The target is an addiction module antidote protein of the HigA family.

Target sequence: MLPKFRIATHPGAILQAEFLKPMGITQAKLARSLQISLNRVNEMIRGKRGITPESALLLAAYFGNSPEFWMNLQAAHDLSQAREGMRKRPGGAVVRMKGRAGRAHGAD

Starting minibinder sequence: SEEEAKRIAAEIETTRKIIISLMYKRQYLKRRRLEGIEAKKAAAGERRLKKMMLVANKKLFLLYMNEPN

A model of the two together, with the target as the first chain:
């Protein structure tokens, strides 16, 4: 589901490239239609603000798609971004799960 | 690869055109429903096109997950 080695495209970039631009819908028109601030729309498009469940419902109603489409895009972005942050940690180690059941000494 | 990137971009463009076409067809059927012109048939068409939109959006999602960087 996630891209292996990059941060997944922010859902705001997809909103702009695949919906607003091809349909000739300005950010101002979208903001009025959704009854949210222009600044909020601008921040989503620029990748400075995530798509919340509320915004996903509004976008889905406006474009006739599902809220899950928007939420899945946001989740992919957030997970890939966190994964990249984990690679940059000193040591890069994954915290080992403590207390393996039954066989702490492993195979002989 | 450069060929895989071109293929994905072409599929995204095709999917974009399908999504836009579905939106315009739904707008047309909604207008007929609200005007009372074959309203029951128009409403059934709107439901069918909504299902097709969900399929197209899922395809767009998967294409973006496989987009090369």
């Amino acid at each position: 589901m996630l891209p292996k080695f990059r941060i997944a495209t922010h859902p705001g970039a997809i909103l702009q490239a695949e919906f607003l631009k091809p349909m000739g819908i300005t950010q101002a028109k979208l903001a009025r239609s959704l009854q949210i601030s222009l600044n909020r729309v601008n921040e989503m498009i620029r990748g400075k603000r995530g798509i919340t469940p509320e915004s996903a419902l509004l976008l889905a109603a406006y474009f006739g798609n599902s809220p899950e489409f928007w939420m899945n895009l946001q989740a992919a972005h957030d997970l890939s971004q966190a994964r990249e942050g984990m690679r940059k940690r000193p040591g890069g180690a994954v915290v080992r799960m403590k207390g393996r059941a039954g066989r702490a000494h492993g195979a002989d | 690869s450069e060929e895989e990137a071109k293929r994905i971009a072409a599929e995204i463009e095709t999917t974009r055109k399908i999504i836009i076409s579905l939106m315009y067809k739904r707008q047309y059927l909604k207008r007929r429903r609200l005007e009372g012109i074959e309203a029951k048939k128009a409403a059934a068409g709107e439901r069918r096109l909504k299902k097709m939109m969900l399929v197209a959006n899922k395809k767009l999602f998967l294409l973006y997950m496989n987009e090369p960087n």

Every structure and outcome here reflects how a prediction model sees the interface, and none comes from a lab measurement.

The first design changes binder leucine 60 to phenylalanine, and it underperforms the start by a wide margin in silico. Leu60, on the binder's second helix, rests against the target's Glu18, Phe19 and Phe69. With Phe60, no reliable bound arrangement emerges. Both side chains are hydrophobic, so the likely difficulty is fitting a larger, rigid ring into space that suits leucine.

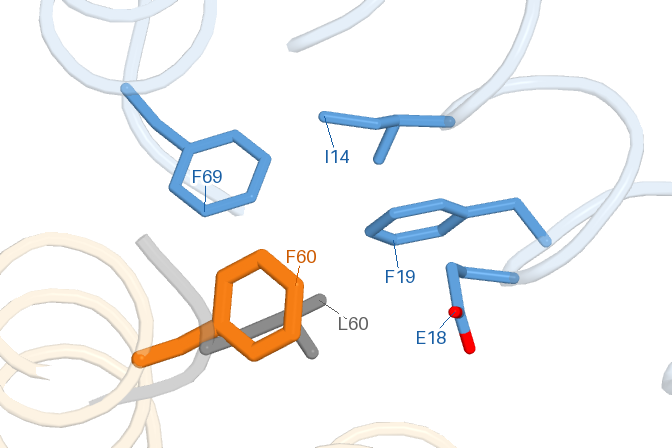
Binder leucine 60 to phenylalanine, with the old side chain in gray, the new one in orange, and target Ile14, Glu18, Phe19 and Phe69 in blue. Dashes in these pictures mark polar contacts in a single prediction; only those that persist from model to model count as bonds in the text.

Editing methionine 53 to arginine also gives a design that falls far below the start in silico. On the second helix, Met53 lies against target Asn65, whereas the arginine variant cannot be placed with confidence. Arginine is long and flexible like methionine, but its charged tip may be costly to shield from water here.

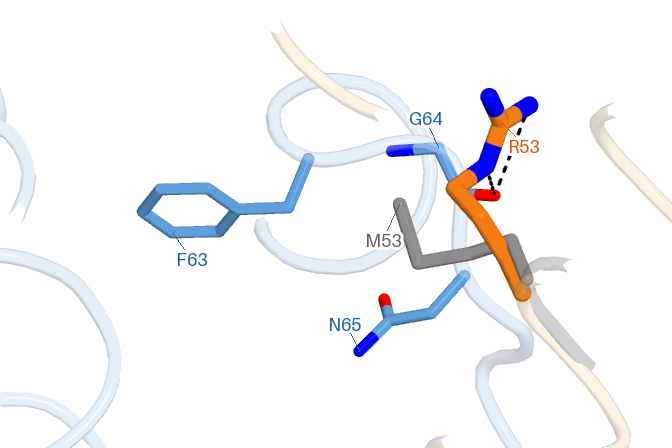
Binder methionine 53 to arginine, beside target Phe63, Gly64 and Asn65.

With leucine 60 to lysine, the binder greatly underperforms the start in silico. A positive charge might seem a good partner for target Glu18, but Leu60 also touches the rings of target Phe19 and Phe69, and the lysine variant has no dependable pose. Together with the phenylalanine result, this suggests a site that needs both nonpolar character and moderate size.

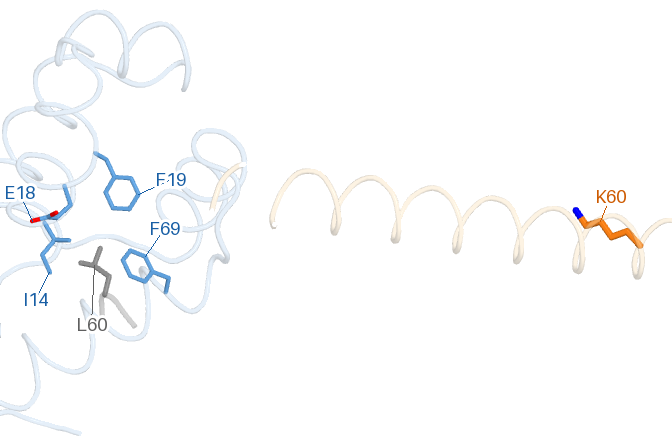
Binder leucine 60 to lysine, laid onto the earlier design's pose, with target Ile14, Glu18, Phe19 and Phe69.

The next design takes phenylalanine 61 to serine and underperforms heavily in silico. From the second helix, Phe61 reaches target Met1, Phe69, Asn72 and Leu73. Ser61 retains only Phe69 and Leu73, and binder Met53 also loses its contact with target Asn65. A small polar side chain probably leaves bare much of the surface that the ring covers.

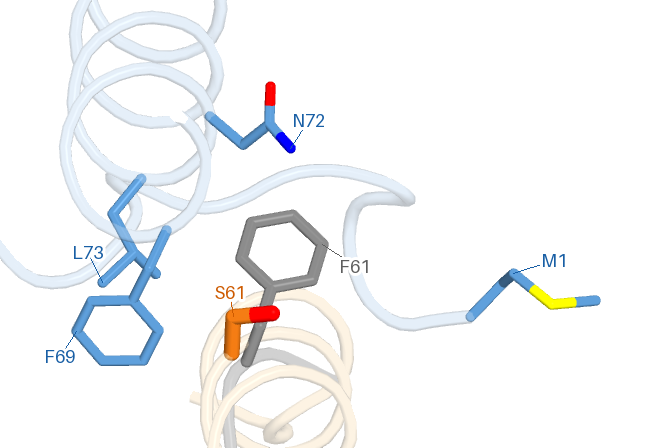
Binder phenylalanine 61 to serine, among target Met1, Phe69, Asn72 and Leu73.

Changing tyrosine 64 to tryptophan causes a steep drop in silico, so the start remains the running best. Tyr64, near the end of the second helix, nestles against target Thr9, Ile14 and Glu18. It also forms a hydrogen bond to target Glu18 and a backbone hydrogen bond to target Arg6. The tryptophan variant's placement is uncertain, plausibly because its ring system is bulkier and lacks tyrosine's hydroxyl.

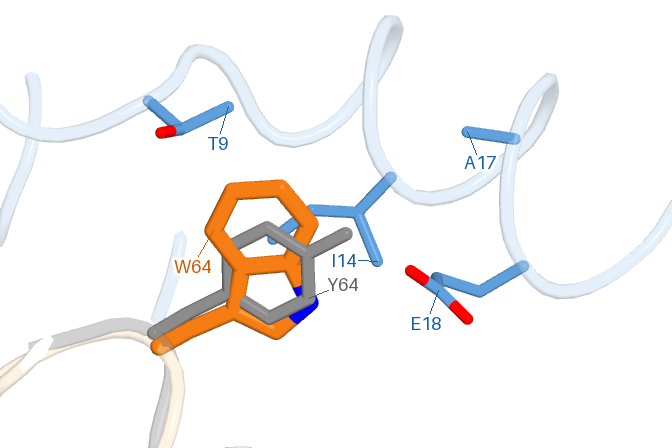
Binder tyrosine 64 to tryptophan, with target Thr9, Ile14, Ala17 and Glu18.

A design with glutamine 27 to arginine outperforms the start in silico. Gln27, on the first helix, has no consistent partner, while Arg27 hydrogen bonds to the backbone of target Tyr62. Arginine's extra reach probably brings a donor within range of a backbone carbonyl. Elsewhere, binder Met65 gains contact with target Pro3. This design becomes the running best, and Arg27 is carried forward.

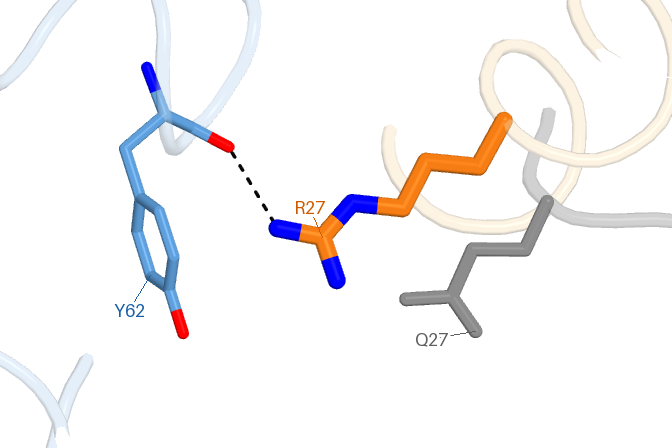
Binder glutamine 27 to arginine, next to target Tyr62.

Asparagine 69 to tyrosine leaves the design about level with the running best in silico. Asn69 ends the binder's tail and leans on target Arg6, which the tyrosine only grazes. A hydrogen bond appears between binder Asn57 and target Asn65, but brings no clear overall benefit. The edit is not kept.

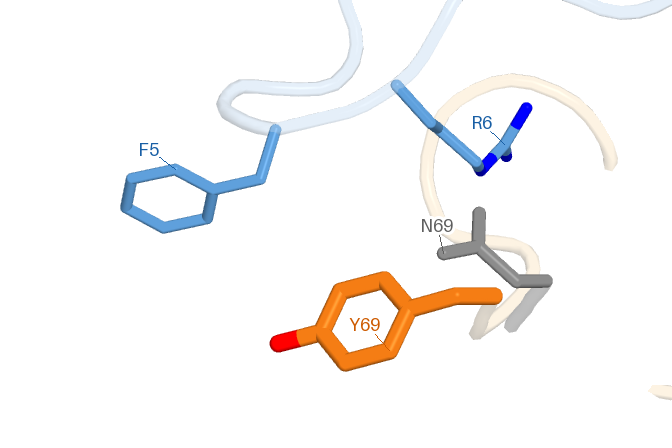
Binder asparagine 69 to tyrosine, near target Phe5 and Arg6.

When the edit is arginine 16 to isoleucine, the design severely underperforms the running best in silico. Arg16, on the first helix, forms a salt bridge with target Glu18 and lies along target Pro22. Isoleucine is short, branched and uncharged, and the variant yields no trustworthy complex. Loss of the polar link to Glu18 is a likely cause, though the change of shape could also matter.

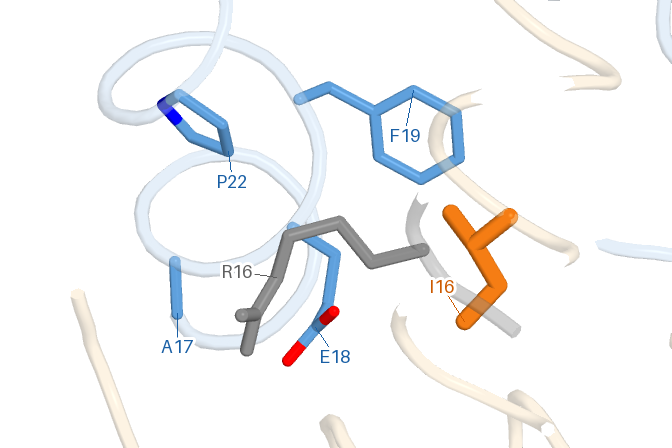
Binder arginine 16 to isoleucine, overlaid on the earlier design's pose, with target Ala17, Glu18, Phe19 and Pro22.

Changing asparagine 69 to aspartate roughly ties the running best in silico. A negative charge could in principle pair with target Arg6, yet Asp69 makes less contact with it than asparagine does. Binder Asn57 gains a hydrogen bond to target Asn65, while binder Phe61 loses touch with target Ala76. Asn69 stays.

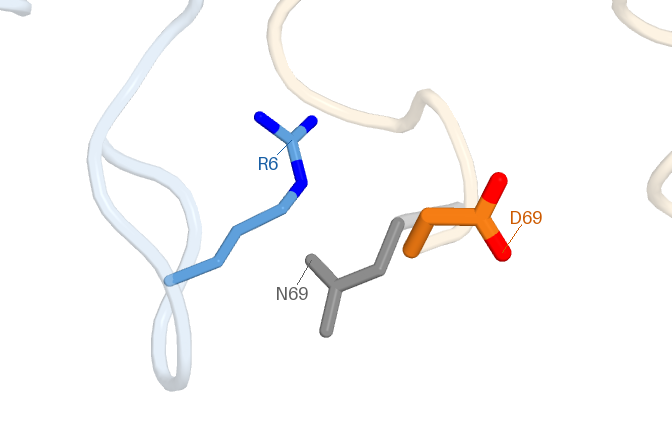
Binder asparagine 69 to aspartate, beside target Arg6.

The design carrying arginine 16 to methionine underperforms sharply in silico. In place of a complex with Arg16 against target Glu18 and Pro22, the prediction offers no settled arrangement. Methionine mimics arginine's flexible stem better than isoleucine does, so their shared result points toward the missing polar end as the problem.

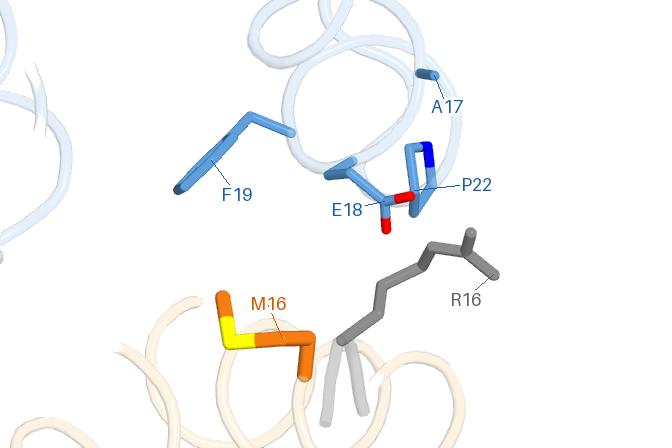
Binder arginine 16 to methionine, with target Ala17, Glu18, Phe19 and Pro22.

Two edits come together on the second helix, phenylalanine 61 to threonine and methionine 65 to phenylalanine, and in silico the pair greatly underperforms. In the running best, Phe61 touches target Met1, Asn72, Leu73 and Ala76. Binder Met65 meets target Met1, Pro3, Ala8 and Ala76, with a backbone hydrogen bond to Arg6. The variant has no reliable pose. Removing the ring at 61 may be enough to explain this, given the serine result, but the two edits cannot be judged separately.

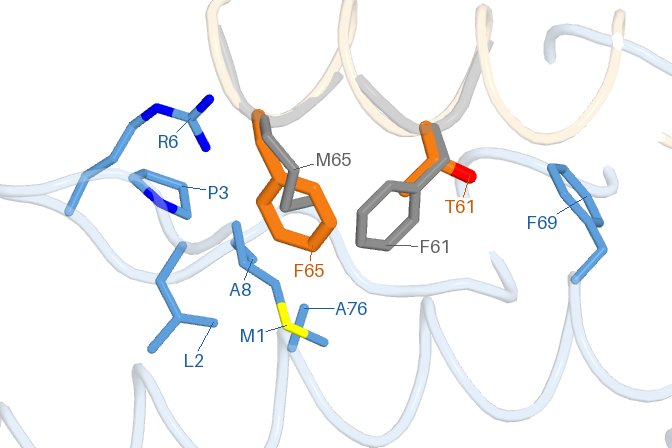
Binder phenylalanine 61 to threonine and methionine 65 to phenylalanine, laid onto the earlier design's pose, with target Met1, Leu2, Pro3, Arg6, Ala8, Phe69 and Ala76.

Switching binder methionine 23 to isoleucine produces a design that outperforms the running best in silico. From the first helix, the methionine contacts the target's own Met23 and its Phe63. Isoleucine keeps both and adds target Phe19. Its branched, less flexible side chain may fill this hydrophobic patch more snugly. Ile23 joins Arg27 in the new running best.

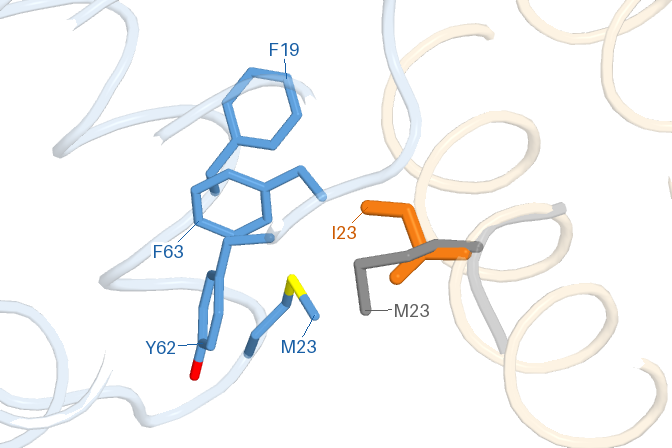
Binder methionine 23 to isoleucine, among target Phe19, Met23, Tyr62 and Phe63.

One position along, tyrosine 24 to asparagine makes little difference in silico. Tyr24 rests on target Met23, which the smaller asparagine hardly reaches. That contact appears to contribute little, a reminder that a large side chain can touch the target without being essential. The running best retains Tyr24.

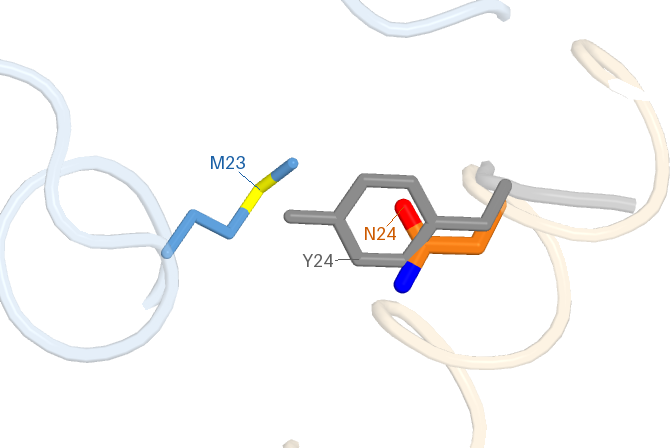
Binder tyrosine 24 to asparagine, next to target Met23.

Combining arginine 26 to methionine with glutamate 67 to leucine, the next design outperforms the running best in silico. On the first helix, Arg26's hydrogen bond to the backbone of target Gly64 gives way to Met26 packing against the same residue. In the tail, Leu67 keeps the backbone hydrogen bond to target Arg6 but gives up Glu67's bond to target Thr9. Binder Asn69 also loses a hydrogen bond to target Arg6. These mostly lost contacts do not explain the gain. Having less charge to strip of water might help, but neither edit is tested alone. Both are carried forward.

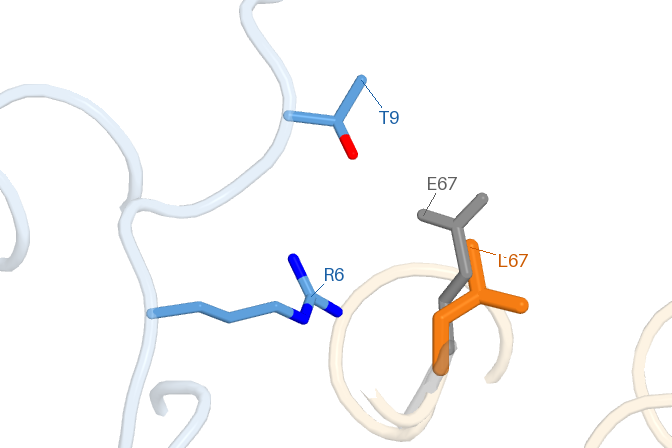
Binder glutamate 67 to leucine, with target Arg6 and Thr9.

Asparagine 69 to leucine performs on a par with this new running best in silico and is not adopted. Old and new side chains both lie against target Arg6. Since tyrosine and aspartate also change little, the binder's terminal residue seems to have no strong chemical preference.

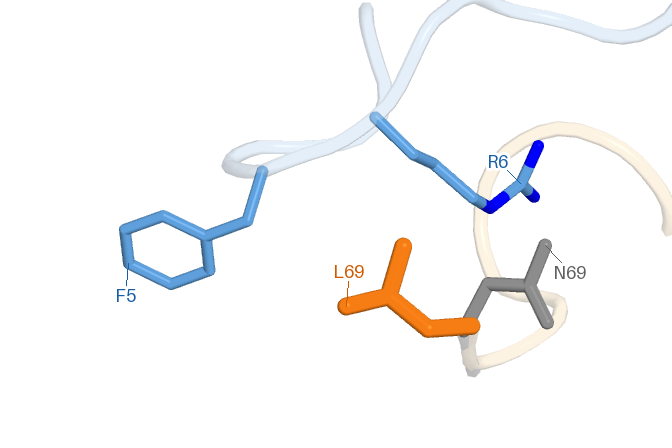
Binder asparagine 69 to leucine, near target Phe5 and Arg6.

A design pairing arginine 16 to threonine with arginine 27 to phenylalanine underperforms the running best in silico. Thr16 touches and hydrogen bonds to target Glu18, but the salt bridge and the contact with target Pro22 are gone. Phe27 only brushes target Tyr62, and its ring cannot supply arginine's hydrogen bond to that backbone. Binder Leu60 also loses contact with target Glu18. Either edit could account for the decline. Threonine's polar link may be why it is milder than with isoleucine or methionine at 16, although those designs differ elsewhere too.

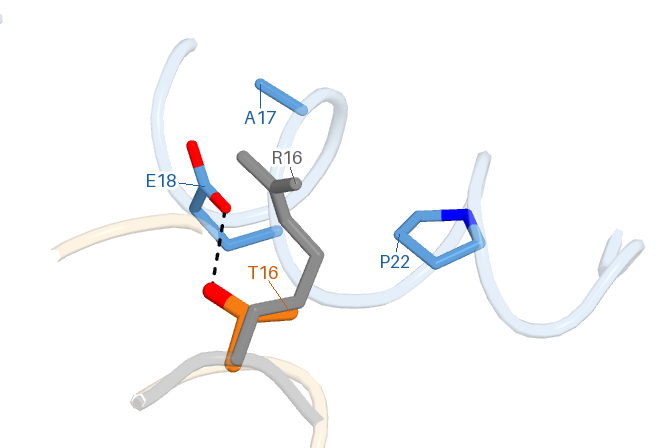
Binder arginine 16 to threonine, with target Ala17, Glu18 and Pro22.

With leucine 54 to glutamate, the result in silico is essentially unchanged. Leu54, on the second helix, only skims target Ser66 in the running best, and Glu54 finds no lasting partner, which may be why a charge is tolerated. Binder Lys50 gains hydrogen bonds to the backbone of target Gly64 and Asn65 without lifting the design. Leu54 is retained.

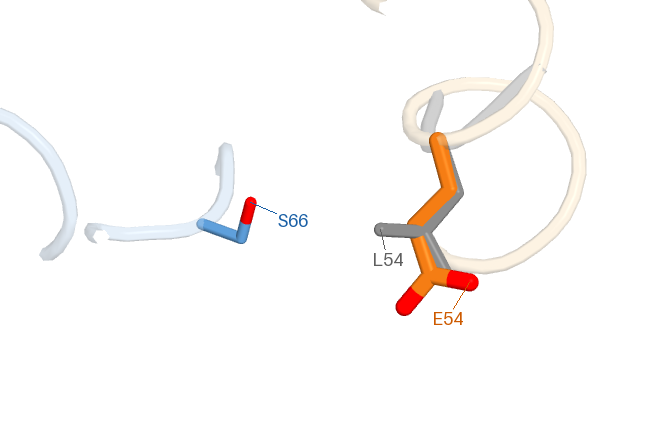
Binder leucine 54 to glutamate, beside target Ser66.

Editing tyrosine 64 to glutamine makes the design underperform the running best by a large margin in silico. Gln64 holds no stable contact with the target, losing tyrosine's packing against target Thr9, Ile14 and Glu18 and its hydrogen bonds to Glu18 and Arg6. Glutamine offers polarity without a ring, and tryptophan a ring of another shape, so the site seems to need tyrosine's particular combination.

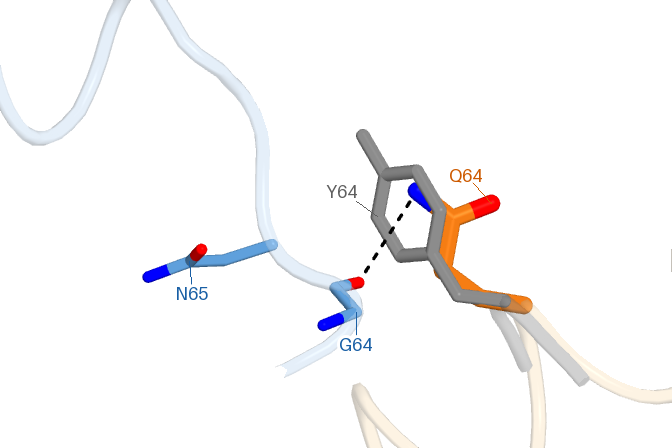
Binder tyrosine 64 to glutamine, with the old binder laid onto the new pose and target Gly64 and Asn65 drawn.

The best design overall carries methionine 23 to isoleucine, arginine 26 to methionine, glutamine 27 to arginine and glutamate 67 to leucine. It far outperforms the start in silico, and its interface is predicted with confidence.

Final minibinder sequence: SEEEAKRIAAEIETTRKIIISLIYKMRYLKRRRLEGIEAKKAAAGERRLKKMMLVANKKLFLLYMNLPN

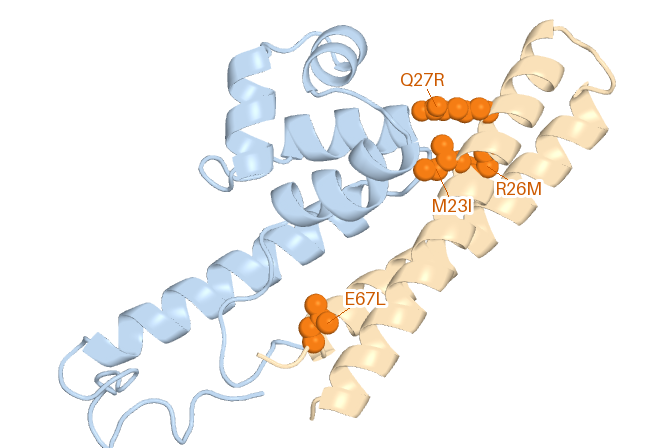
The whole final complex, with the target in pale blue, the binder in pale orange and the side chains that differ from the start as orange spheres.

Against this target, the predictions favor a binder whose two helices combine closely fitted hydrophobic side chains with polar partners for target Glu18. On the second helix, they favor a medium-sized aliphatic Leu60 against target Glu18 and Phe69, a broad Phe61 ring over target Asn72, Leu73 and Ala76, and Tyr64 both packing against target Thr9 and Ile14 and hydrogen bonding to Glu18. Uncharged Met53 is preferred to arginine beside target Asn65.

On the first helix, they favor Arg16 for its salt bridge to target Glu18, branched Ile23 in the patch formed by target Phe19, Met23 and Phe63, and a long donor, Arg27, reaching the backbone of target Tyr62. Nonpolar Met26 and the tail's Leu67 are supported only as a pair. Binder positions 24, 54 and 69 tolerate the substitutions tried but gain nothing clear from them. To preserve predicted binding, avoid a nonpolar residue at binder position 16, a positive charge at 53 or 60, a bulky ring at 60, a small polar residue at 61, and trading Tyr64 for a larger ring or a flexible amide.